The target was the copper chaperone PCu(A)C from Alphaproteobacteria, possibly a single domain of it: MKLICMLAAMLLSTSAFAHQFSQGDIKIGHPWSRVTPSAAPVAGAYLTVTNSGSQPDRLTGGSTPIADRIEVHQMTMDDGIARMRPLPDGVEIAAGASVELAPGGIHLMLIKPNQQLIEGSSFKATLEFARAGTVEIEFVVQRNPTVETGSGNEHGGHTP

The starting design was an 89-residue minibinder: ENSLKITNVELKIENGEPKITKVYDGKKELKLKDIKKYFGLEEDEIESVTSYVDEKDKDGNVESIAINVFDKNGDIYSKKIDKSKIKIQ

Computed backbone of the complex, before any changes:
Amino acid sequence: MKLICMLAAMLLSTSAFAHQFSQGDIKIGHPWSRVTPSAAPVAGAYLTVTNSGSQPDRLTGGSTPIADRIEVHQMTMDDGIARMRPLPDGVEIAAGASVELAPGGIHLMLIKPNQQLIEGSSFKATLEFARAGTVEIEFVVQRNPTVETGSGNEHGGHTP
Amino acid sequence: ENSLKITNVELKIENGEPKITKVYDGKKELKLKDIKKYFGLEEDEIESVTSYVDEKDKDGNVESIAINVFDKNGDIYSKKIDKSKIKIQ
Repeated sequence: MKLICMLAAMLLSTSAFAHQFSQGDIKIGHPWSRVTPSAAPVAGAYLTVTNSGSQPDRLTGGSTPIADRIEVHQMTMDDGIARMRPLPDGVEIAAGASVELAPGGIHLMLIKPNQQLIEGSSFKATLEFARAGTVEIEFVVQRNPTVETGSGNEHGGHTP
Repeated sequence: ENSLKITNVELKIENGEPKITKVYDGKKELKLKDIKKYFGLEEDEIESVTSYVDEKDKDGNVESIAINVFDKNGDIYSKKIDKSKIKIQ
């Protein structure tokens, strides 16, 4: 009986752990991270944040057992060199808006992973939102040779 | 602006995976001092440099390489280079 109640609550308020996560007015869609070489000092992580509420929110960062921390970064491109800078104040998600954190733009960065990210593996993380609080999610690690990588292709994107 | 280019890379197969062991501008092996010039950074601002195979095709052939430079302020500089612009040796 208790399992049935938990499953019903997950169907109504919390998606299955595979692809969508939520907390209050915040929904997290398709969290994924790239495979890394064995000694990668950072790893890119990507997702979509939807704020269905009437108030703005702000994603400020997060944590995971497999890295020192999760930072919000912004990428700019100059003369074929990508510069990824920390945004210590995070990124705003306006009321009723969706923000895609994808390669080539504002994204998440795992700082100093303690293990290699291998295709098909997953790892847990906790994201921090100024209004919604913490949201527990699971990233899926994938190699990005496909067209289903958000806004960019792998030739125009970057590694971390 | 930057006259140095990455034109050649040296690979070694370790455990069935290609690893980049050296990068070159022509016949000149690029060292840390060359990397700082390429990215416009002071050498004492660089925390680490990583070079690796970024993408492979379905047959395992290299499609692109990447060089990442980490500075001590937390910025990350990354250069991705298609196989069409490099020679693998």

The site comprised a target strand running from Ile81 to Pro86, a loop region from Pro37 to Val42, and their surroundings. The binder's fifth strand paired with that strand through backbone hydrogen bonds, from binder Ile76 to target Met84 and from binder Ser78 to target Ala82. Binder Tyr52 and Phe70 rested against the loop region. All structures and binding effects here were computed, and none was tested by experiment. Each step was compared with the parent sequence, meaning the best design up to that point.

The first step changed binder asparagine 68 to methionine, and the predicted effect was strongly positive. Asn68, in the fourth strand, had made no steady contact with the target, whereas methionine packed against target Val42. A flexible, nonpolar side chain probably suited this hydrophobic spot better than an amide. Binder Thr50 also gained target Pro41, and binder Val53 engaged target Pro37 and Ser38, while binder Tyr52 left Pro37 and binder Ile76 left Val42. The mutation was carried forward.

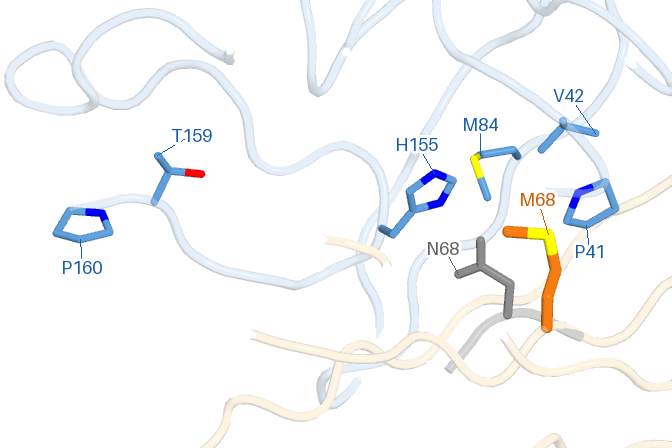
Asparagine 68 to methionine near target Pro41, Val42, Met84 and Pro160, with the old side chain gray, the new one orange and target residues blue. Dashes in these pictures mark polar contacts in a single prediction; some don't hold up in repeat predictions, and the text doesn't count them.

Changing binder isoleucine 46 to valine was computed to be favorable. Neither residue at this loop position touched the target steadily, so the contacts did not explain the gain. Val46 joined Met68 in the parent sequence.

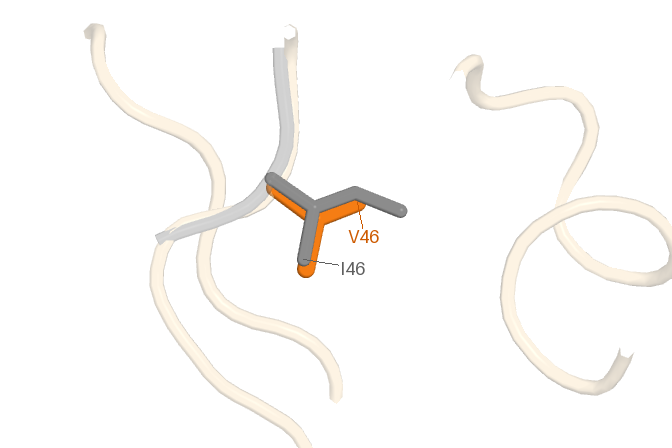
Isoleucine 46 to valine, with no target residue close enough to draw.

Binder lysine 56 to proline, in the third strand, had a large negative predicted effect. Proline kept both the packing on target Pro37 and the backbone hydrogen bond to target Arg143. Elsewhere, binder Lys5 lost its salt bridge to target Asp79, and binder Glu17 lost contacts with target Ser38 and Ala39. Binder Tyr38 and Tyr52 picked up target Ile81 and Pro37, respectively, suggesting that the binder had shifted.

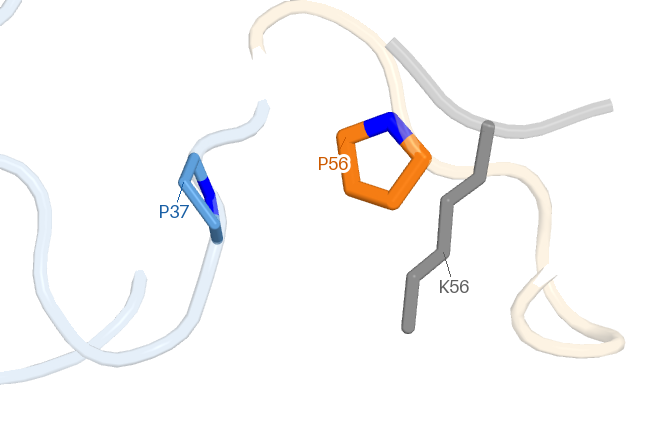
Lysine 56 to proline beside target Pro37.

The next step, binder serine 78 to alanine, was computed to be neutral. A contact with target Pro160 disappeared, but the backbone hydrogen bond to target Ala82 remained. The hydroxyl seemed dispensable, as strand pairing uses main-chain atoms. The parent sequence stayed unchanged.

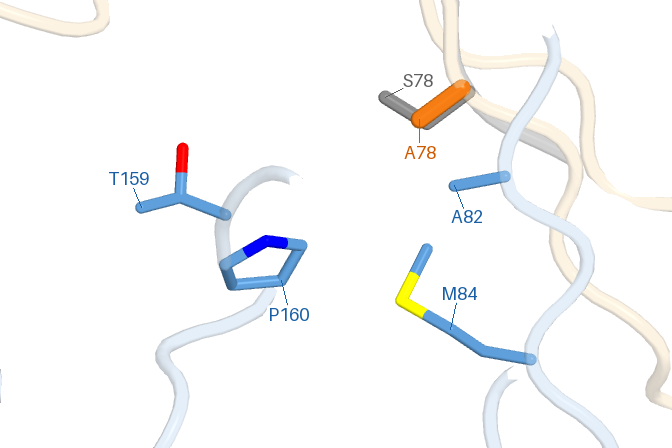
Serine 78 to alanine with target Ala82, Met84, Thr159 and Pro160.

Replacing binder lysine 80 with threonine made little predicted difference and was not kept. Lysine had reached from the fifth strand to pack against and hydrogen-bond with target His158. The shorter threonine made no steady contact, so that interaction apparently contributed little.

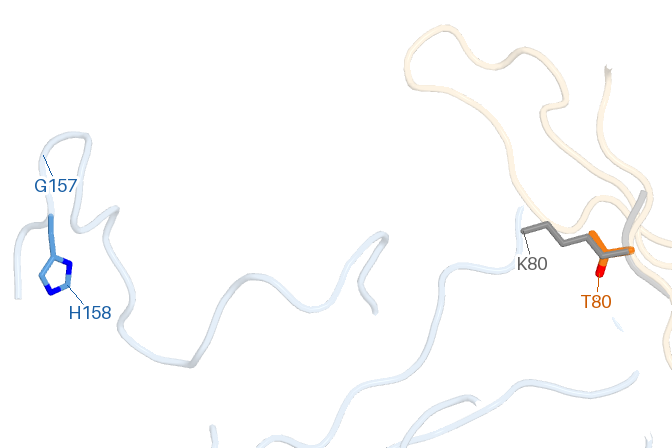
Lysine 80 to threonine near target Gly157 and His158.

The mutation of binder lysine 56 to arginine was computed to be strongly unfavorable. Arginine retained the positive charge and the packing on target Pro37, but the backbone bond to target Arg143 was lost, along with the links from binder Lys5 to target Asp79 and from binder Glu17 to target Ser38. Since proline had kept the Arg143 bond and also fared badly, neither that bond nor charge alone explained the preference for lysine.

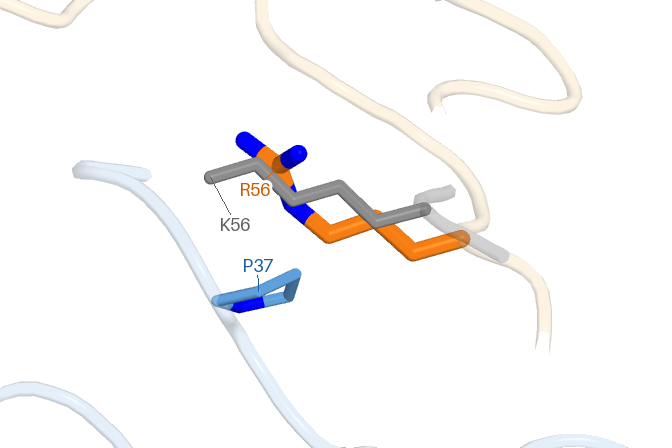
Lysine 56 to arginine beside target Pro37.

For binder lysine 79 to asparagine, the predicted effect was strongly negative. This fifth-strand lysine had only grazed target Asp79, Gly80 and Ile81. Asparagine formed a hydrogen bond to the backbone of target Gly80, but binder Lys5 and Glu17 lost their holds on target Asp79 and Ser38. The new bond may have favored a poorer overall placement.

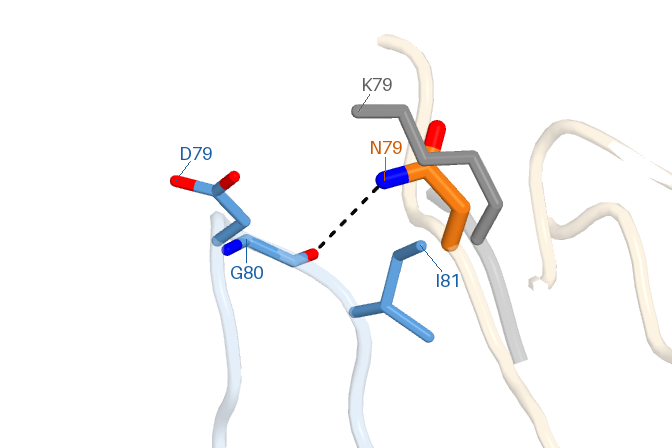
Lysine 79 to asparagine facing target Asp79, Gly80 and Ile81.

Binder aspartate 57 to phenylalanine was computed to be highly unfavorable. The aspartate, in a loop, had lightly touched target Arg143, and the aromatic ring found no steady partner. Binder Glu55 gained a backbone bond to that arginine, while the Lys5 salt bridge and some Glu17 contacts on the binder vanished. A negative charge near the arginine may have helped, although the original contact was too slight to be sure.

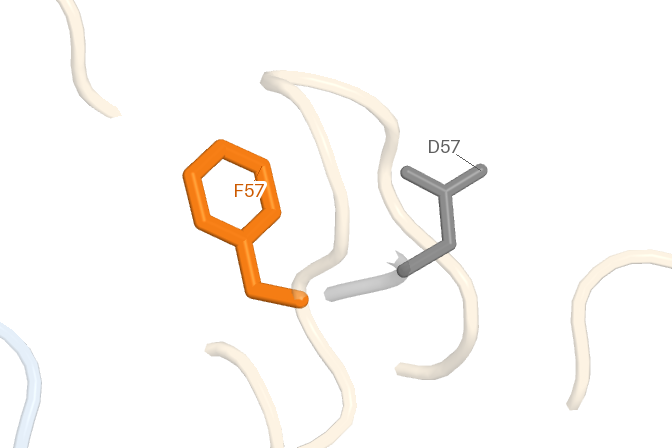
Aspartate 57 to phenylalanine, with the old binder laid onto the new pose and no target residue close enough to draw.

Changing binder aspartate 54 to glutamate left predicted binding about the same, and the parent sequence stood. The third-strand aspartate had formed a salt bridge with target Arg34, whereas the longer glutamate merely brushed target Val35 and Pro37. That ion pair therefore seemed optional.

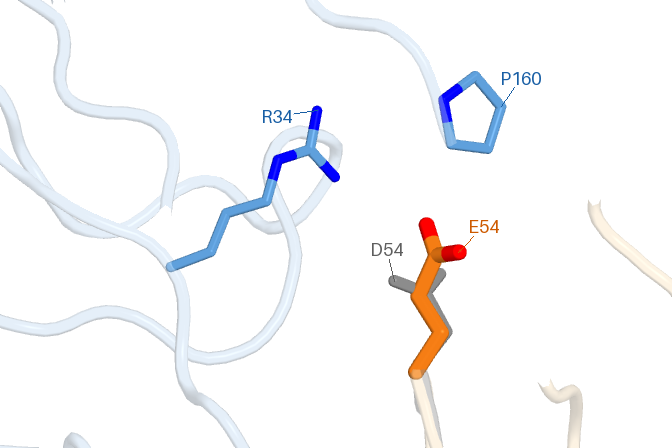
Aspartate 54 to glutamate with target Arg34 and Pro160.

A large negative effect was predicted for binder tyrosine 52 to leucine. From the third strand, tyrosine had lain against target Ala40 and Pro41; leucine touched target Pro37 instead. Binder Lys5 lost its salt bridge and binder Glu17 its hydrogen bonds. Aromatic rings pack well against proline, and the broad ring may have helped seat the binder on this loop.

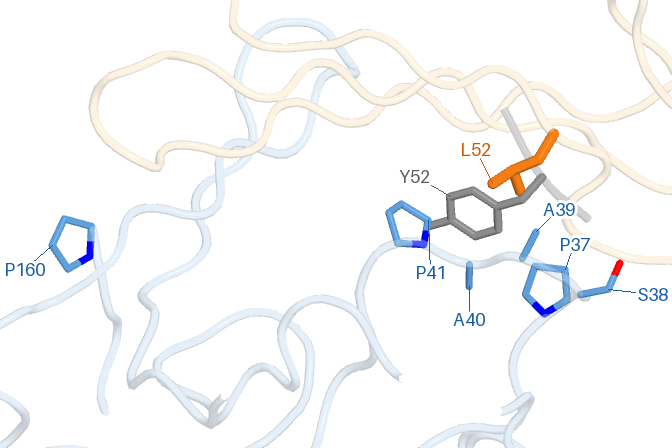
Tyrosine 52 to leucine along target Pro37 to Pro41, with target Pro160 also shown.

Binder aspartate 75 to proline was computed to be very unfavorable. Aspartate had formed a salt bridge with target Arg83 and packed on target Arg85, but the variant could not be placed on the target with confidence. Proline removes the charge, lacks a backbone NH and fits poorly in strands, so it may have disturbed both the ion pair and the adjacent strand pairing.

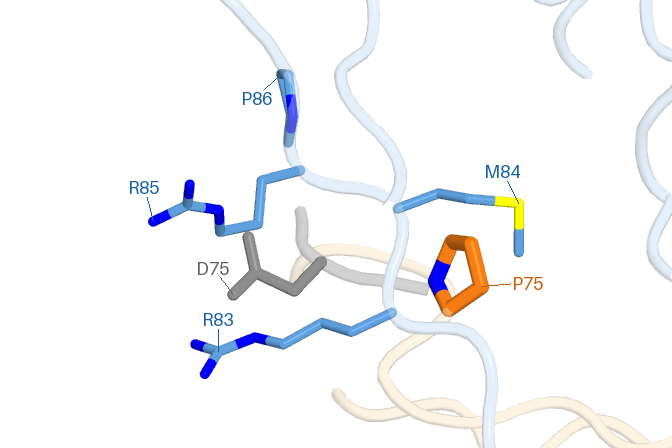
Aspartate 75 to proline, laid onto the earlier design's pose, with target Arg83, Met84, Arg85 and Pro86.

The predicted effect of binder glutamate 17 to glutamine was negligible, and it was not adopted. Both residues, in the second strand, packed on target Ser38 and Ala39 and hydrogen-bonded to Ser38 and the Ala39 backbone. Reach and hydrogen bonding appeared to matter more than charge.

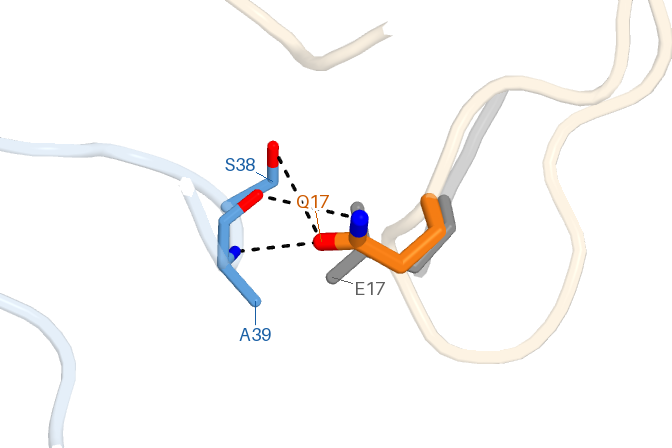
Glutamate 17 to glutamine beside target Ser38 and Ala39.

Binder serine 78 to asparagine was computed to be strongly unfavorable. As with alanine, the backbone bond to target Ala82 survived and the target Pro160 contact did not. This time, however, binder Lys5 and Glu17 also let go of target Asp79 and Ser38, and binder Tyr52, Met68 and Lys79 made new contacts. Because alanine was tolerated, the extra bulk was the likelier problem.

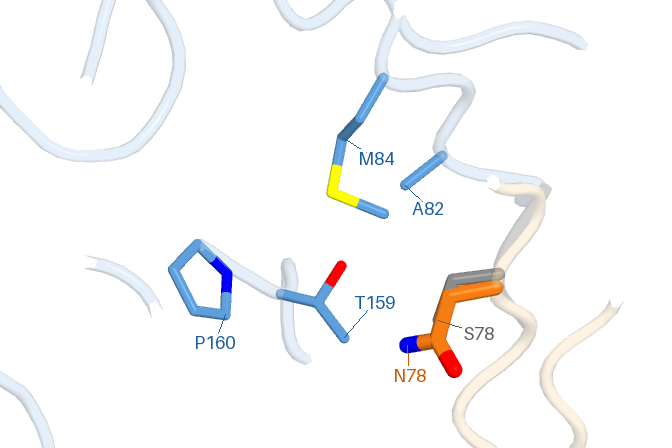
Serine 78 to asparagine with target Ala82, Met84, Thr159 and Pro160.

Mutating binder glycine 16 to proline had a strongly negative predicted effect. The loop glycine had just brushed target Ser38, and proline made no steady contact. Neighboring Glu17 lost contacts with target Ser38 and Ala39, and binder Lys5 lost its salt bridge. Glycine allows backbone angles that proline forbids, so the loop may have been reshaped.

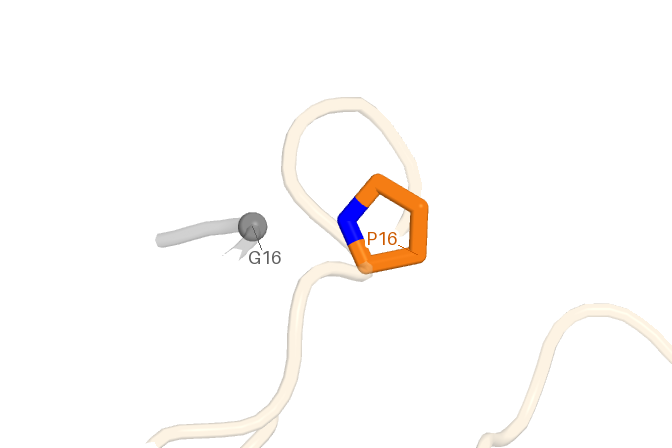
Glycine 16 to proline, with the old binder laid onto the new pose and no target residue close enough to draw.

Binder tyrosine 77 to phenylalanine was computed to be neutral and was not retained. The fifth-strand ring still packed on target Ile81 and Arg83, losing only the hydrogen bond to Arg83. The hydroxyl seemed to add little.

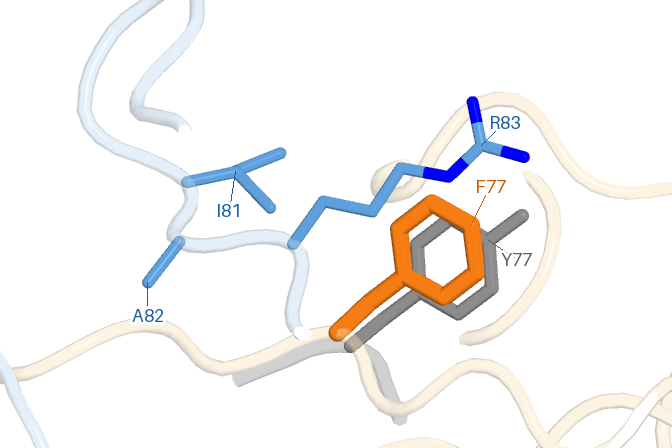
Tyrosine 77 to phenylalanine against target Ile81, Ala82 and Arg83.

For binder lysine 5 to proline, the predicted effect was negative. This loop residue lost its salt bridge to target Asp79, and binder Glu17 stopped packing on target Ala39. The ion pair probably helped, but the penalty was smaller than in the other variants that lost it, so it was unlikely to explain those results alone.

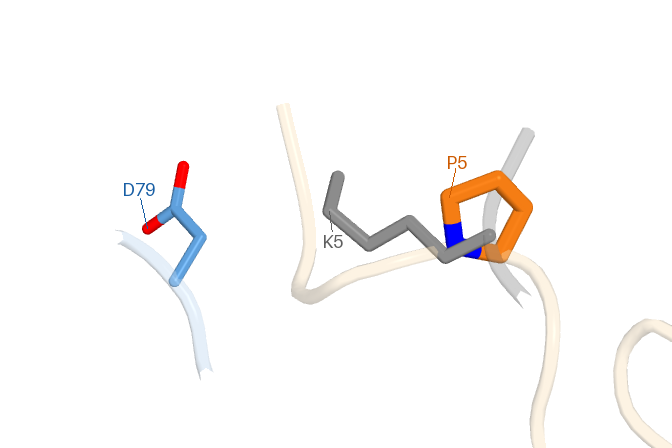
Lysine 5 to proline near target Asp79.

The best design carried Met68 and Val46, had a confidently modeled interface, and was predicted to be far better than the start: ENSLKITNVELKIENGEPKITKVYDGKKELKLKDIKKYFGLEEDEVESVTSYVDEKDKDGNVESIAIMVFDKNGDIYSKKIDKSKIKIQ

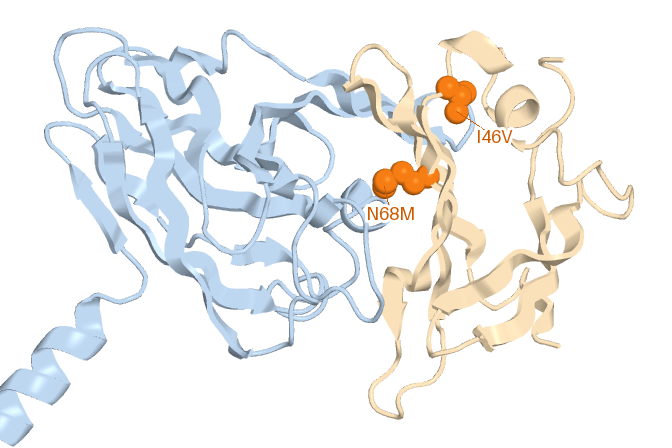
The final complex, with the target pale blue, the binder pale orange and the side chains that differ from the start as orange spheres.

Overall, the predictions favored a binder that paired its backbone with target Ala82 and Met84 and covered the Pro37 to Val42 region with nonpolar surface. On the binder, that meant methionine at 68 beside Phe70, tyrosine at 52, a small residue at 78, and either tyrosine or phenylalanine at 77. They also favored Asp75 facing target Arg83, Lys5 facing target Asp79, and a long hydrogen-bonding side chain at 17 for target Ser38 and Ala39. Binder Val46, Gly16, Lys56, Asp57 and Lys79 were preferred for less certain reasons, while the side-chain contacts of binder Asp54 and Lys80 appeared expendable. The predictions argued against proline at binder positions 5, 16, 56 and 75, extra bulk at 78, and mutations that added a contact while dislodging the binder from target Asp79 and Ser38.